Nanobody design against a DUF2218 domain-containing protein from Moraxellaceae

Target sequence: MSVSTLQLSTEDAARIIKRLANHWRHKMTVSEQPQGTVFEFSPTATATLASDENTLKATLVIADEDADSAHEQQLKLQQVILSHINRMAGVDFDAQWQN

Starting nanobody, numbered sequentially along the chain: QWQLVESGGGLVQAGGSLRLSCTASGFTVVYLLMAWYRQTAGNEREWVAFIITETTKRYAKSVKGRFTISRDNAKNTVYLQMNSLKPEDTAVYYCATADLRSSPTPHFHWGQGTPVTVSS

In silico complex, binder last:
Amino acid sequence: MSVSTLQLSTEDAARIIKRLANHWRHKMTVSEQPQGTVFEFSPTATATLASDENTLKATLVIADEDADSAHEQQLKLQQVILSHINRMAGVDFDAQWQN
Amino acid sequence: QWQLVESGGGLVQAGGSLRLSCTASGFTVVYLLMAWYRQTAGNEREWVAFIITETTKRYAKSVKGRFTISRDNAKNTVYLQMNSLKPEDTAVYYCATADLRSSPTPHFHWGQGTPVTVSS
């Protein structure tokens, strides 16, 4: 199981997450929970996006025992998540995933 | 501070069942990813299961269909129901959480472990 995190500074985090939820709810299970909005990309890949006053935090969990498959999923979804955050925000954040 | 305490381990015959418990203090399990890991002597800890929500649960291939992870938010406790136990399930079982709100890197918090022995 791998866990990676992304943090970026924005006052718009809640609006961005809402727009992502609206965009992805037609393609995957999206649920709002006390810890944040949970996006189930696949049987092996789940992301949780949370906001506070000045921060958007994303956590990506990959539960694939095949190391090559897990690495490919991680890289792909890290890119997909950040690019969609940028699109929903209308700006490109200077942020990097931590593995 | 943050503590995880596992219990419910013991000696059981192959085909038997055990229920492990993990009680948290210093934080609330409903807000975190909660996981079970296990470790045999001389090996790295291996992932067994995790829970994010009551509908978002995942299992390692070796335990899928036999083990069930669950959470009781009122008791601040996570469970691992282990059925159809095999000698290969013999290990020390650890409860773990990832602090999803910590930045910049994820940190795992671990319990002390509860030993499980499955005899043939």

All structures and binding outcomes here are computed predictions, and none has been measured.

1. The starting nanobody is the first working design. In its CDR3, Phe108 rests against the target's Met1 and Val3. How would you characterise the predicted effect of F108S? Result: Impaired binding is predicted. The variant has no reliable modelled placement, so its contacts are unknown. A small, polar serine is probably a poor partner for these hydrophobic side chains, and Phe108 stays.

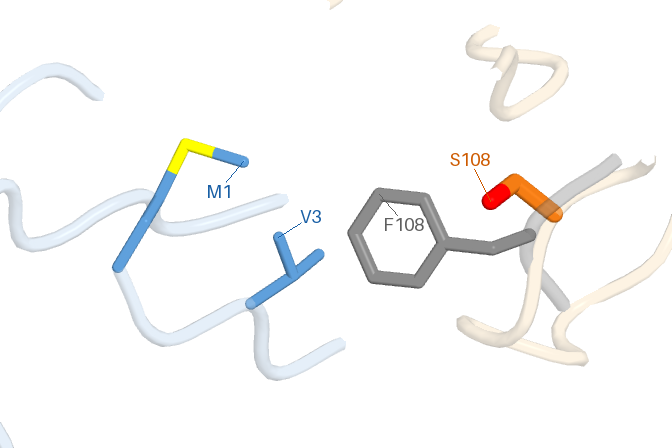
F108S beside target Met1 and Val3, with the old side chain gray, the new one orange and target residues blue. Here and below, any dashes link polar atoms that lie close in one sampled model; the discussion ignores those that don't recur across predictions.

2. Binder Leu100, also in CDR3, lies against target Thr59. What is the expected outcome of L100K relative to the working design? Result: Binding is likely impaired, by a large margin, and leucine stays. The complex cannot be modelled with confidence. One possible reason is the cost of partly burying a charge where leucine offers a nonpolar surface.

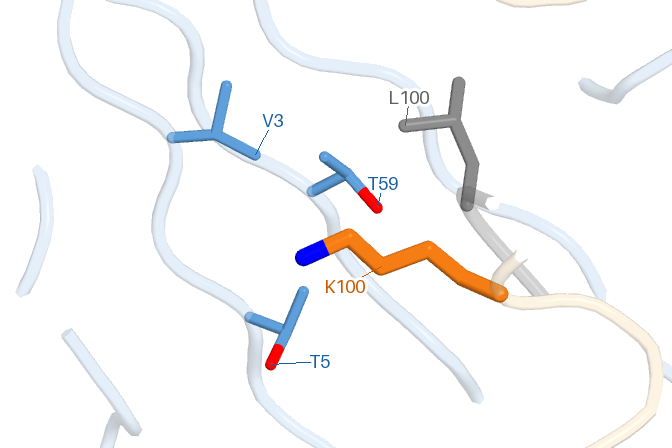
L100K overlaid on the earlier pose, with target Val3, Thr5 and Thr59.

3. In CDR2, binder Thr56 touches target Glu40 and hydrogen-bonds to it. Is the T56V variant predicted to bind worse than the working design? Result: No, it is predicted to bind better, and T56V is carried forward. Val56 gives up the hydrogen bond but contacts target Glu40 and Thr46, while binder Ile52 gains contact with target Val61. Valine has a methyl in place of threonine's hydroxyl, so packing seems to be worth more here than the polar bond.

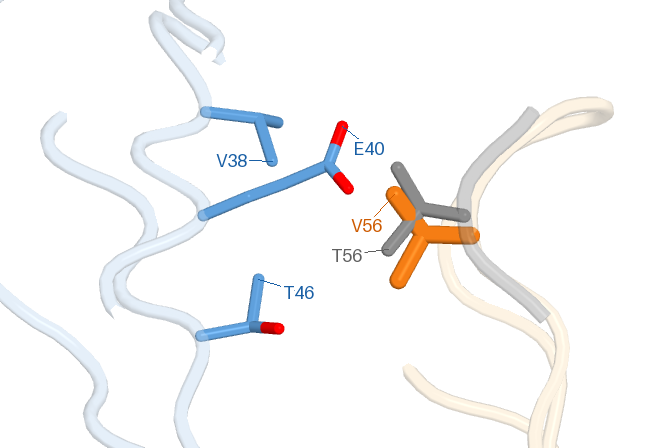
T56V with target Val38, Glu40 and Thr46.

4. Binder Arg58 in CDR2 forms a salt bridge with target Glu40, hydrogen-bonds to the Pro43 backbone and touches Ala63. Binder Leu100 meets target Thr59 and makes a backbone hydrogen bond to target Lys57. Is predicted binding lower or higher after R58N/L100A? Result: Lower, so neither substitution is kept. Asn58 retains the Pro43 and Ala63 contacts without the salt bridge, Ala100 only grazes target Thr5 and Thr59, and binder Val30 leaves target Pro34. Lost charge pairing and lost packing could both contribute.

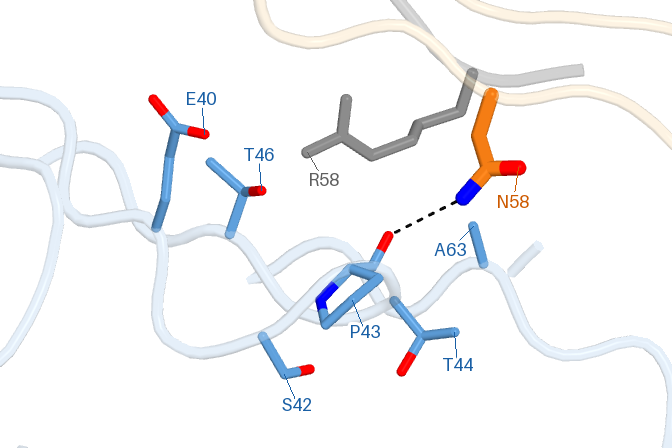
R58N with target Glu40, Pro43, Ala63 and their neighbours.

5. Binder Val30 in CDR1 touches target Pro34. Binder Ile52 in CDR2 sits against target Thr46 and Val61, with a backbone hydrogen bond to Gln35. What is the predicted effect of V30E/I52R/R58K/L100G, which also replaces the binder's partners for Glu40 and Thr59? Result: Greatly impaired binding is predicted, and the variant is dropped. No dependable arrangement emerges. New charges at nonpolar positions may hurt, as may removing the leucine side chain, but their effects cannot be separated.

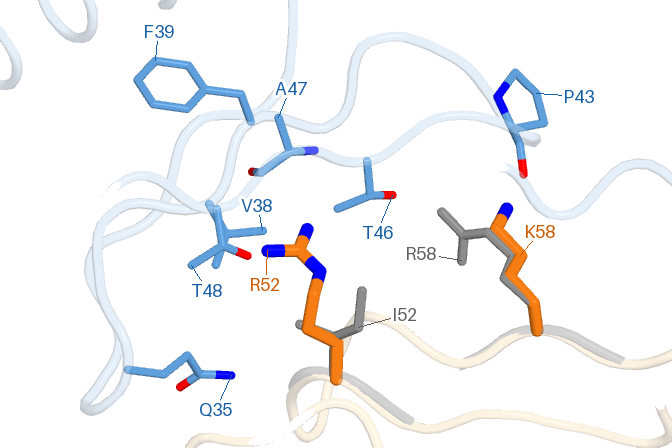
R58K and I52R overlaid on the earlier pose, with target residues including Gln35, Pro43 and Thr46.

6. Along the binder's CDR3, Arg101 brushes target Lys57, Pro104 makes a backbone hydrogen bond to target Thr5, Pro106 lies on target Val3, Thr5 and Gln98, and Phe108 covers target Met1 and Val3. What outcome is expected for R101Q/P104R/P106H/F108V? Result: Binding is likely impaired relative to the working design, which stands. Gln101 skims target Gln7 and Lys57, His106 keeps only Thr5, and Arg104 and Val108 make no lasting contact. Binder Tyr31 gains target Gln35, apparently too little to offset the looser fit along the target's first strand.

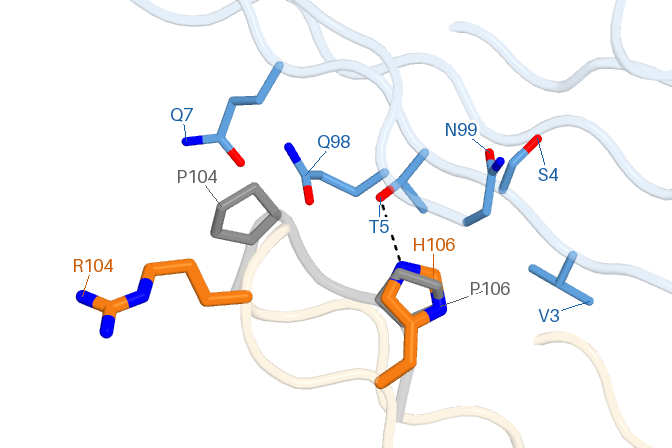
P106H and P104R with target residues including Val3, Thr5 and Gln98.

7. V29I/V30I/P106G/F108L alters binder Val29, which has no stable target contact, Val30 beside target Pro34, and the proline and phenylalanine that share target Val3. Is this variant predicted to bind worse than the working design? Result: Yes, far worse, and it is set aside. Ile29 remains unengaged, while Ile30, Gly106 and Leu108 only brush target Gln35, Val3 and Met1, respectively. Binder Tyr31 gains Gln35, but CDR2 loses some packing at target Thr46, Val61 and Ala63. Glycine may loosen CDR3, though it is not tested alone.

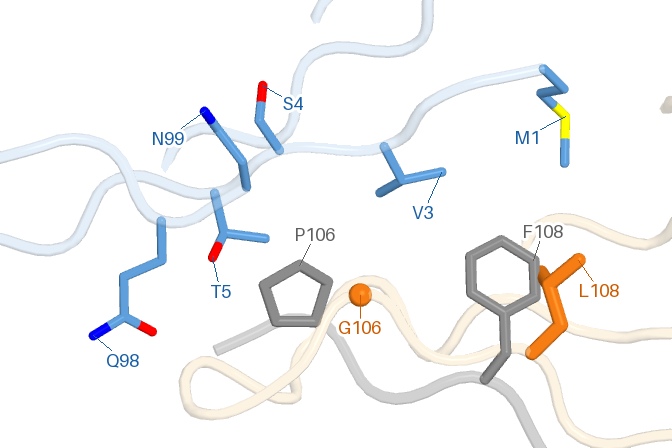
P106G and F108L with target residues including Met1, Val3, Thr5 and Gln98.

8. V29I/V30I/V56T/F108L resembles the previous variant, but spares binder Pro106 and restores threonine where Val56 meets target Glu40 and Thr46. Is modelled binding lower or higher than for the working design? Result: Much lower, so nothing is carried forward. Thr56 regains its hydrogen bond to Glu40, Ile30 grazes target Gln35, and Ile29 and Leu108 have no lasting contact. Binder Ile52 loses target Thr46 and Val61, and binder Arg58 loses Ala63. Keeping Pro106 does not rescue this combination, perhaps because CDR2 fits less closely.

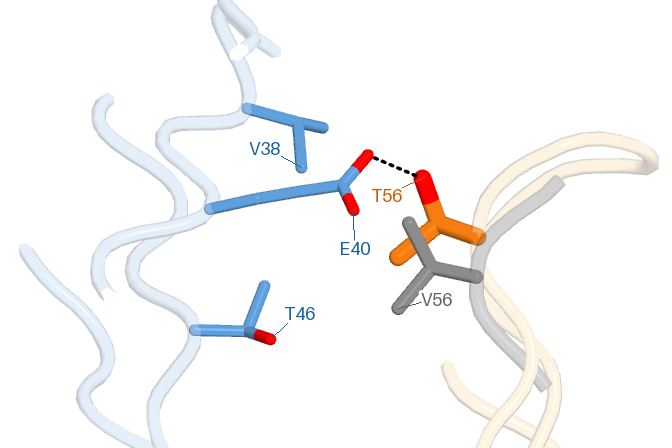
V56T with target Val38, Glu40 and Thr46.

9. Binder Thr53 in CDR2 nestles against target Gln33 and Val38. How would you characterise the predicted effect of T53H? Result: Severely impaired binding is predicted, and threonine stays. The variant cannot be placed reliably on the target. The histidine ring may be too bulky for a site that accommodates a short, branched side chain.

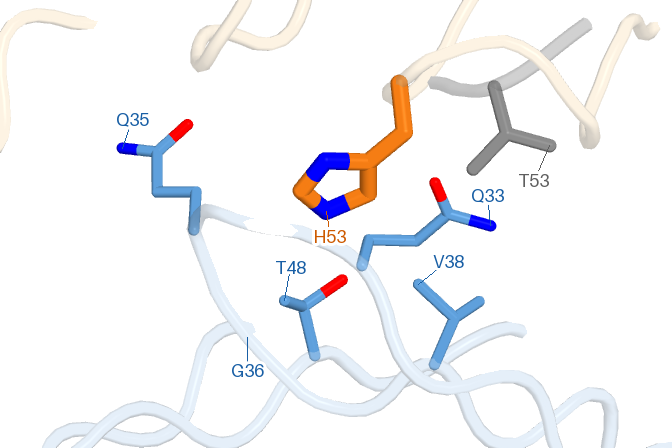
T53H with target residues including Gln33, Gln35 and Val38.

10. Binder Tyr31 rests on target Pro34, and Ile52 engages target Gln35, Thr46 and Val61. Binder Arg101 lightly touches target Lys57, as binder Thr105 does target Thr5 and Gln98. What outcome is expected for Y31G/I52T/R101E/T105Y? Result: Binding is likely much impaired relative to the working design, which is retained. The modelled placement is uncertain. Reduced nonpolar surface at positions 31 and 52 is a plausible cause, but no single substitution can be blamed.

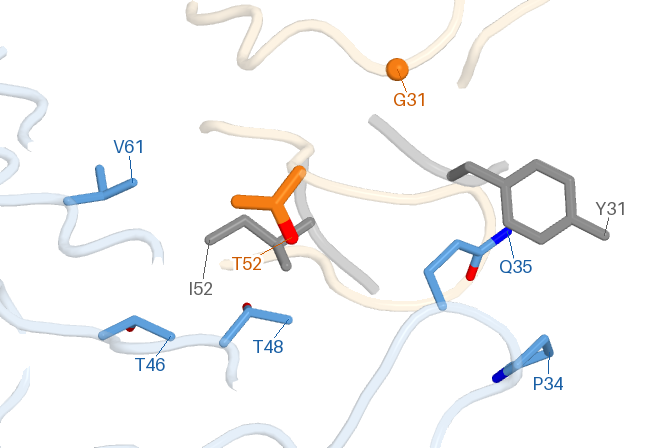
I52T and Y31G with target Pro34, Gln35, Thr46, Thr48 and Val61.

11. Binder Arg58 pairs with target Glu40, bonds to the Pro43 backbone and touches Ala63. Is the R58E variant predicted to bind worse than the working design? Result: Yes, far worse, and arginine stays. Glu58 keeps only the Ala63 contact. The salt bridge and hydrogen bond are gone, and the new negative charge probably repels Glu40.

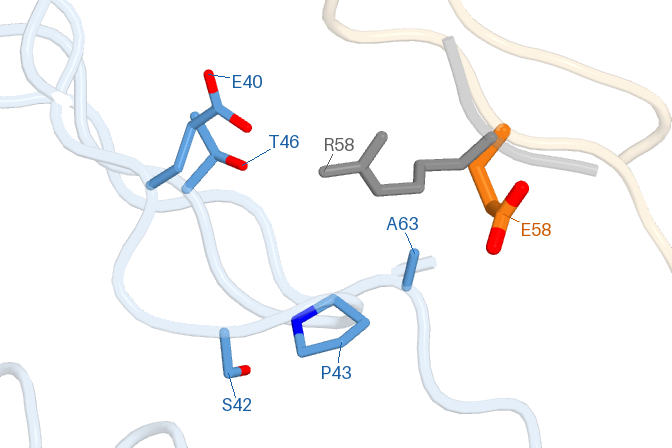
R58E with target Glu40, Ser42, Pro43, Thr46 and Ala63.

12. Binder Ala35 in CDR1 just reaches target Met1. A35T/I52Y/T53N/P106F changes it together with the CDR2 residues facing target Thr46 and Gln33 and the proline over target Val3 and Thr5. Is predicted binding lower or higher? Result: Far lower, and the variant is discarded. There is no trustworthy model of its contacts. Aromatic rings at 52 and 106 might crowd sites suited to more compact side chains, though the other changes may also matter.

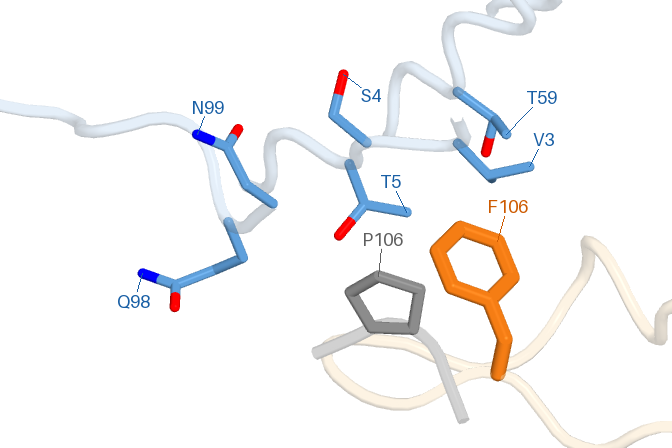
P106F with target residues including Val3, Thr5 and Gln98.

13. Binder Leu33 in CDR1 and Phe50 in CDR2 both contact target Met1 and Val61, and Phe50 also reaches Ala63. Binder Ile52 shares Val61, while Ser102 skims target Lys57. What is the predicted effect of L33S/F50V/I52R/S102G? Result: Strongly impaired binding is predicted, so the working design stands. No convincing complex is obtained. Shrinking hydrophobic side chains and adding a charge probably disrupts the nonpolar cluster around Met1 and Val61.

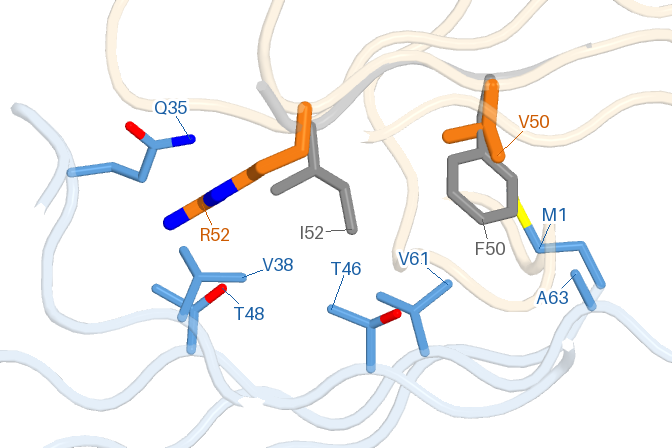
I52R and F50V overlaid on the earlier pose, with target residues including Met1, Thr46, Val61 and Ala63.

14. L33W enlarges the binder leucine that lies against target Met1 and Val61. What outcome is expected relative to the working design? Result: Binding is likely impaired, and leucine stays. Trp33 touches target Met1 and Val3 but not Val61, and binder Pro106 loses its own contact with Val3. The large ring seems to compete with CDR3 for the same surface.

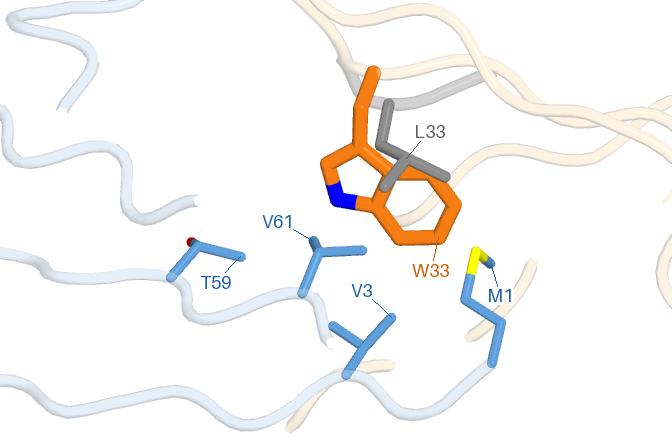
L33W with target Met1, Val3, Thr59 and Val61.

15. Binder Ser103 in CDR3 makes only glancing contact with target Gln7 and Lys57. Is the S103W variant predicted to bind worse than the working design? Result: Yes, worse, and serine stays. Trp103 lies against target Leu6, Gln7 and Gln98, so it touches more of the target than serine does. These contacts do not explain the outcome.

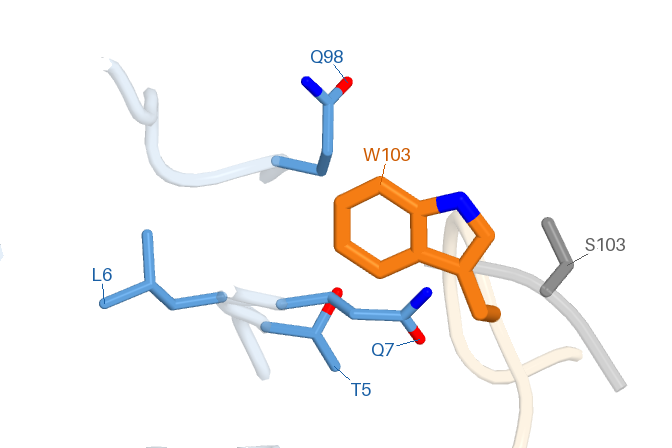
S103W with target Thr5, Leu6, Gln7 and Gln98.

16. Binder Ile52 presses against target Thr46 and Val61 and makes a backbone hydrogen bond to Gln35. Is computed binding lower or higher after I52N alone? Result: Much lower, and isoleucine stays. The variant finds no well-defined position on the target. Asparagine is similar in size but polar, which suggests a need for an aliphatic side chain and fits the combinations containing arginine, threonine or tyrosine here.

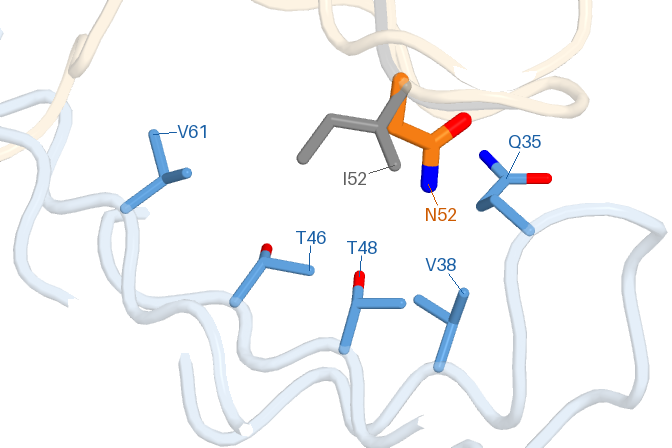
I52N overlaid on the earlier pose, with target residues including Gln35, Thr46 and Val61.

17. Binder Ile52, Thr53 and Val56 together cover target Gln33, Val38, Glu40, Thr46 and Val61, while binder Thr105 brushes target Thr5 and Gln98. How would you characterise the predicted effect of I52Q/T53L/V56K/T105S? Result: Greatly impaired binding is predicted, and none of these is kept. The placement is too uncertain to tell whether Lys56 pairs with Glu40. The polar amide at 52 is a suspect, given I52N, but is not isolated here.

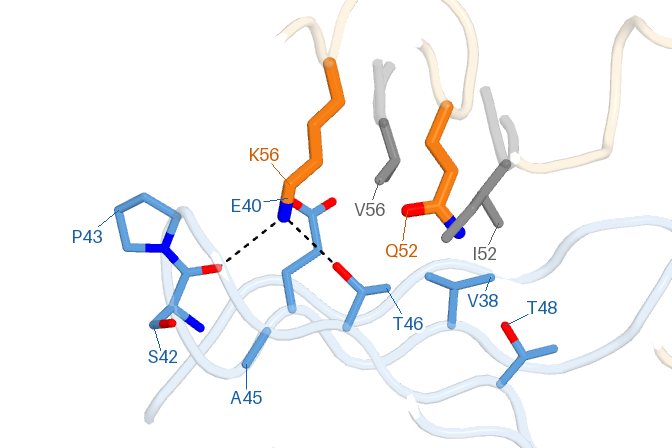
V56K and I52Q with target residues including Val38, Glu40 and Thr46.

18. The binder's own Lys57 in CDR2 and Ala98 in CDR3 have no stable target contact. Its Ser102 grazes the target's Lys57, and its Phe108 covers target Met1 and Val3. What outcome is expected for K57I/A98L/S102R/F108L? Result: Binding is likely improved, by a large margin, and this becomes the working design. Ile57 stays unengaged, Leu98 brushes target Val3 and Thr59, Arg102 target Lys57, and Leu108 target Met1. Elsewhere, binder Asp99 gains a backbone hydrogen bond to target Lys57, binder Leu100 reaches target Gln35, and binder Pro106 reaches target Ser4. Because the new side chains touch so lightly, a better seated CDR3 may be the reason. No substitution earns the credit alone, and F108L also appears in variants that fare far worse.

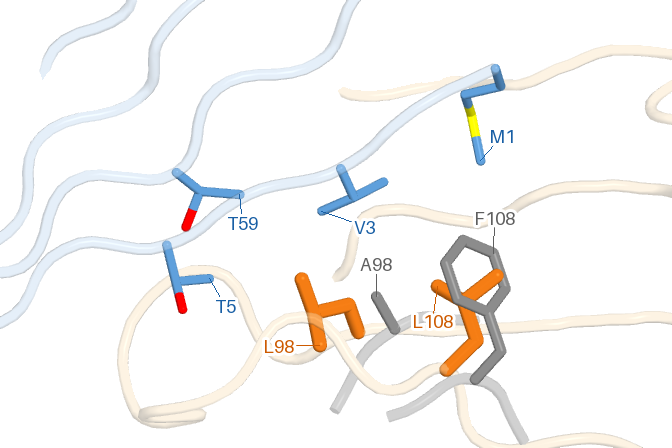
F108L and A98L with target Met1, Val3, Thr5 and Thr59.

19. In CDR1, binder Val30 rests on target Pro34, while binder Leu32 has no lasting target contact. Is the V30I/L32H variant predicted to bind worse than the working design? Result: No, it is predicted to bind better, and both substitutions are kept. Ile30 still meets Pro34, His32 stays unengaged, and binder Leu33 regains contact with target Met1. A small adjustment of CDR1 may help, but the contacts do not show which substitution is responsible.

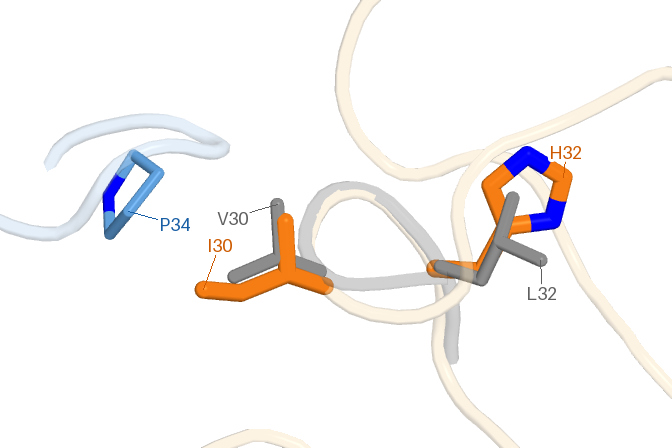
V30I and L32H with target Pro34.

The best design overall is variant 19, which carries V30I/L32H/T56V/K57I/A98L/S102R/F108L. It is predicted to bind far better than the starting nanobody, and its interface is modelled with confidence.

Final sequence: QWQLVESGGGLVQAGGSLRLSCTASGFTVIYHLMAWYRQTAGNEREWVAFIITETVIRYAKSVKGRFTISRDNAKNTVYLQMNSLKPEDTAVYYCATLDLRRSPTPHLHWGQGTPVTVSS

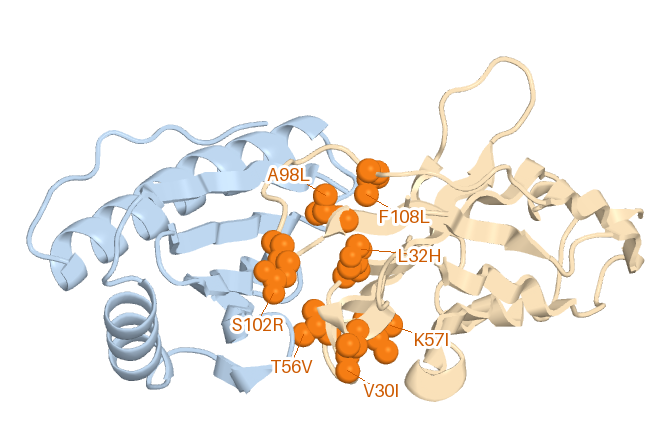
The final complex, with the target pale blue, the binder pale orange and side chains that differ from the start as orange spheres.

For this target, the predictions favor a largely nonpolar binder surface with well-placed polar anchors. Binder Leu33, Phe50 and Leu108, with framework Tyr37 and Trp47, surround target Met1, and Leu33 and Phe50 also cover Val61. In CDR2, single substitutions support an aliphatic isoleucine at 52, a compact threonine at 53, valine over threonine at 56, and arginine at 58 to pair with target Glu40 and bond to the Pro43 backbone. In CDR1, Ile30 and Tyr31 supply nonpolar surface for target Pro34.

In CDR3, the predictions favor Leu100 against target Gln35, Thr48 and Thr59, with Leu98 and Pro106 on target Val3. Backbone hydrogen bonds tie binder Arg102 to target Lys57 and binder Pro104 to target Thr5, although the evidence for positions 98, 102, 104 and 106 comes only from combined changes. The substitutions to avoid, on these predictions, are a polar residue at 52, a negative charge at 58, lysine at 100, serine at 108, and bulky rings at 33, 53 or 103, even where a ring adds contact.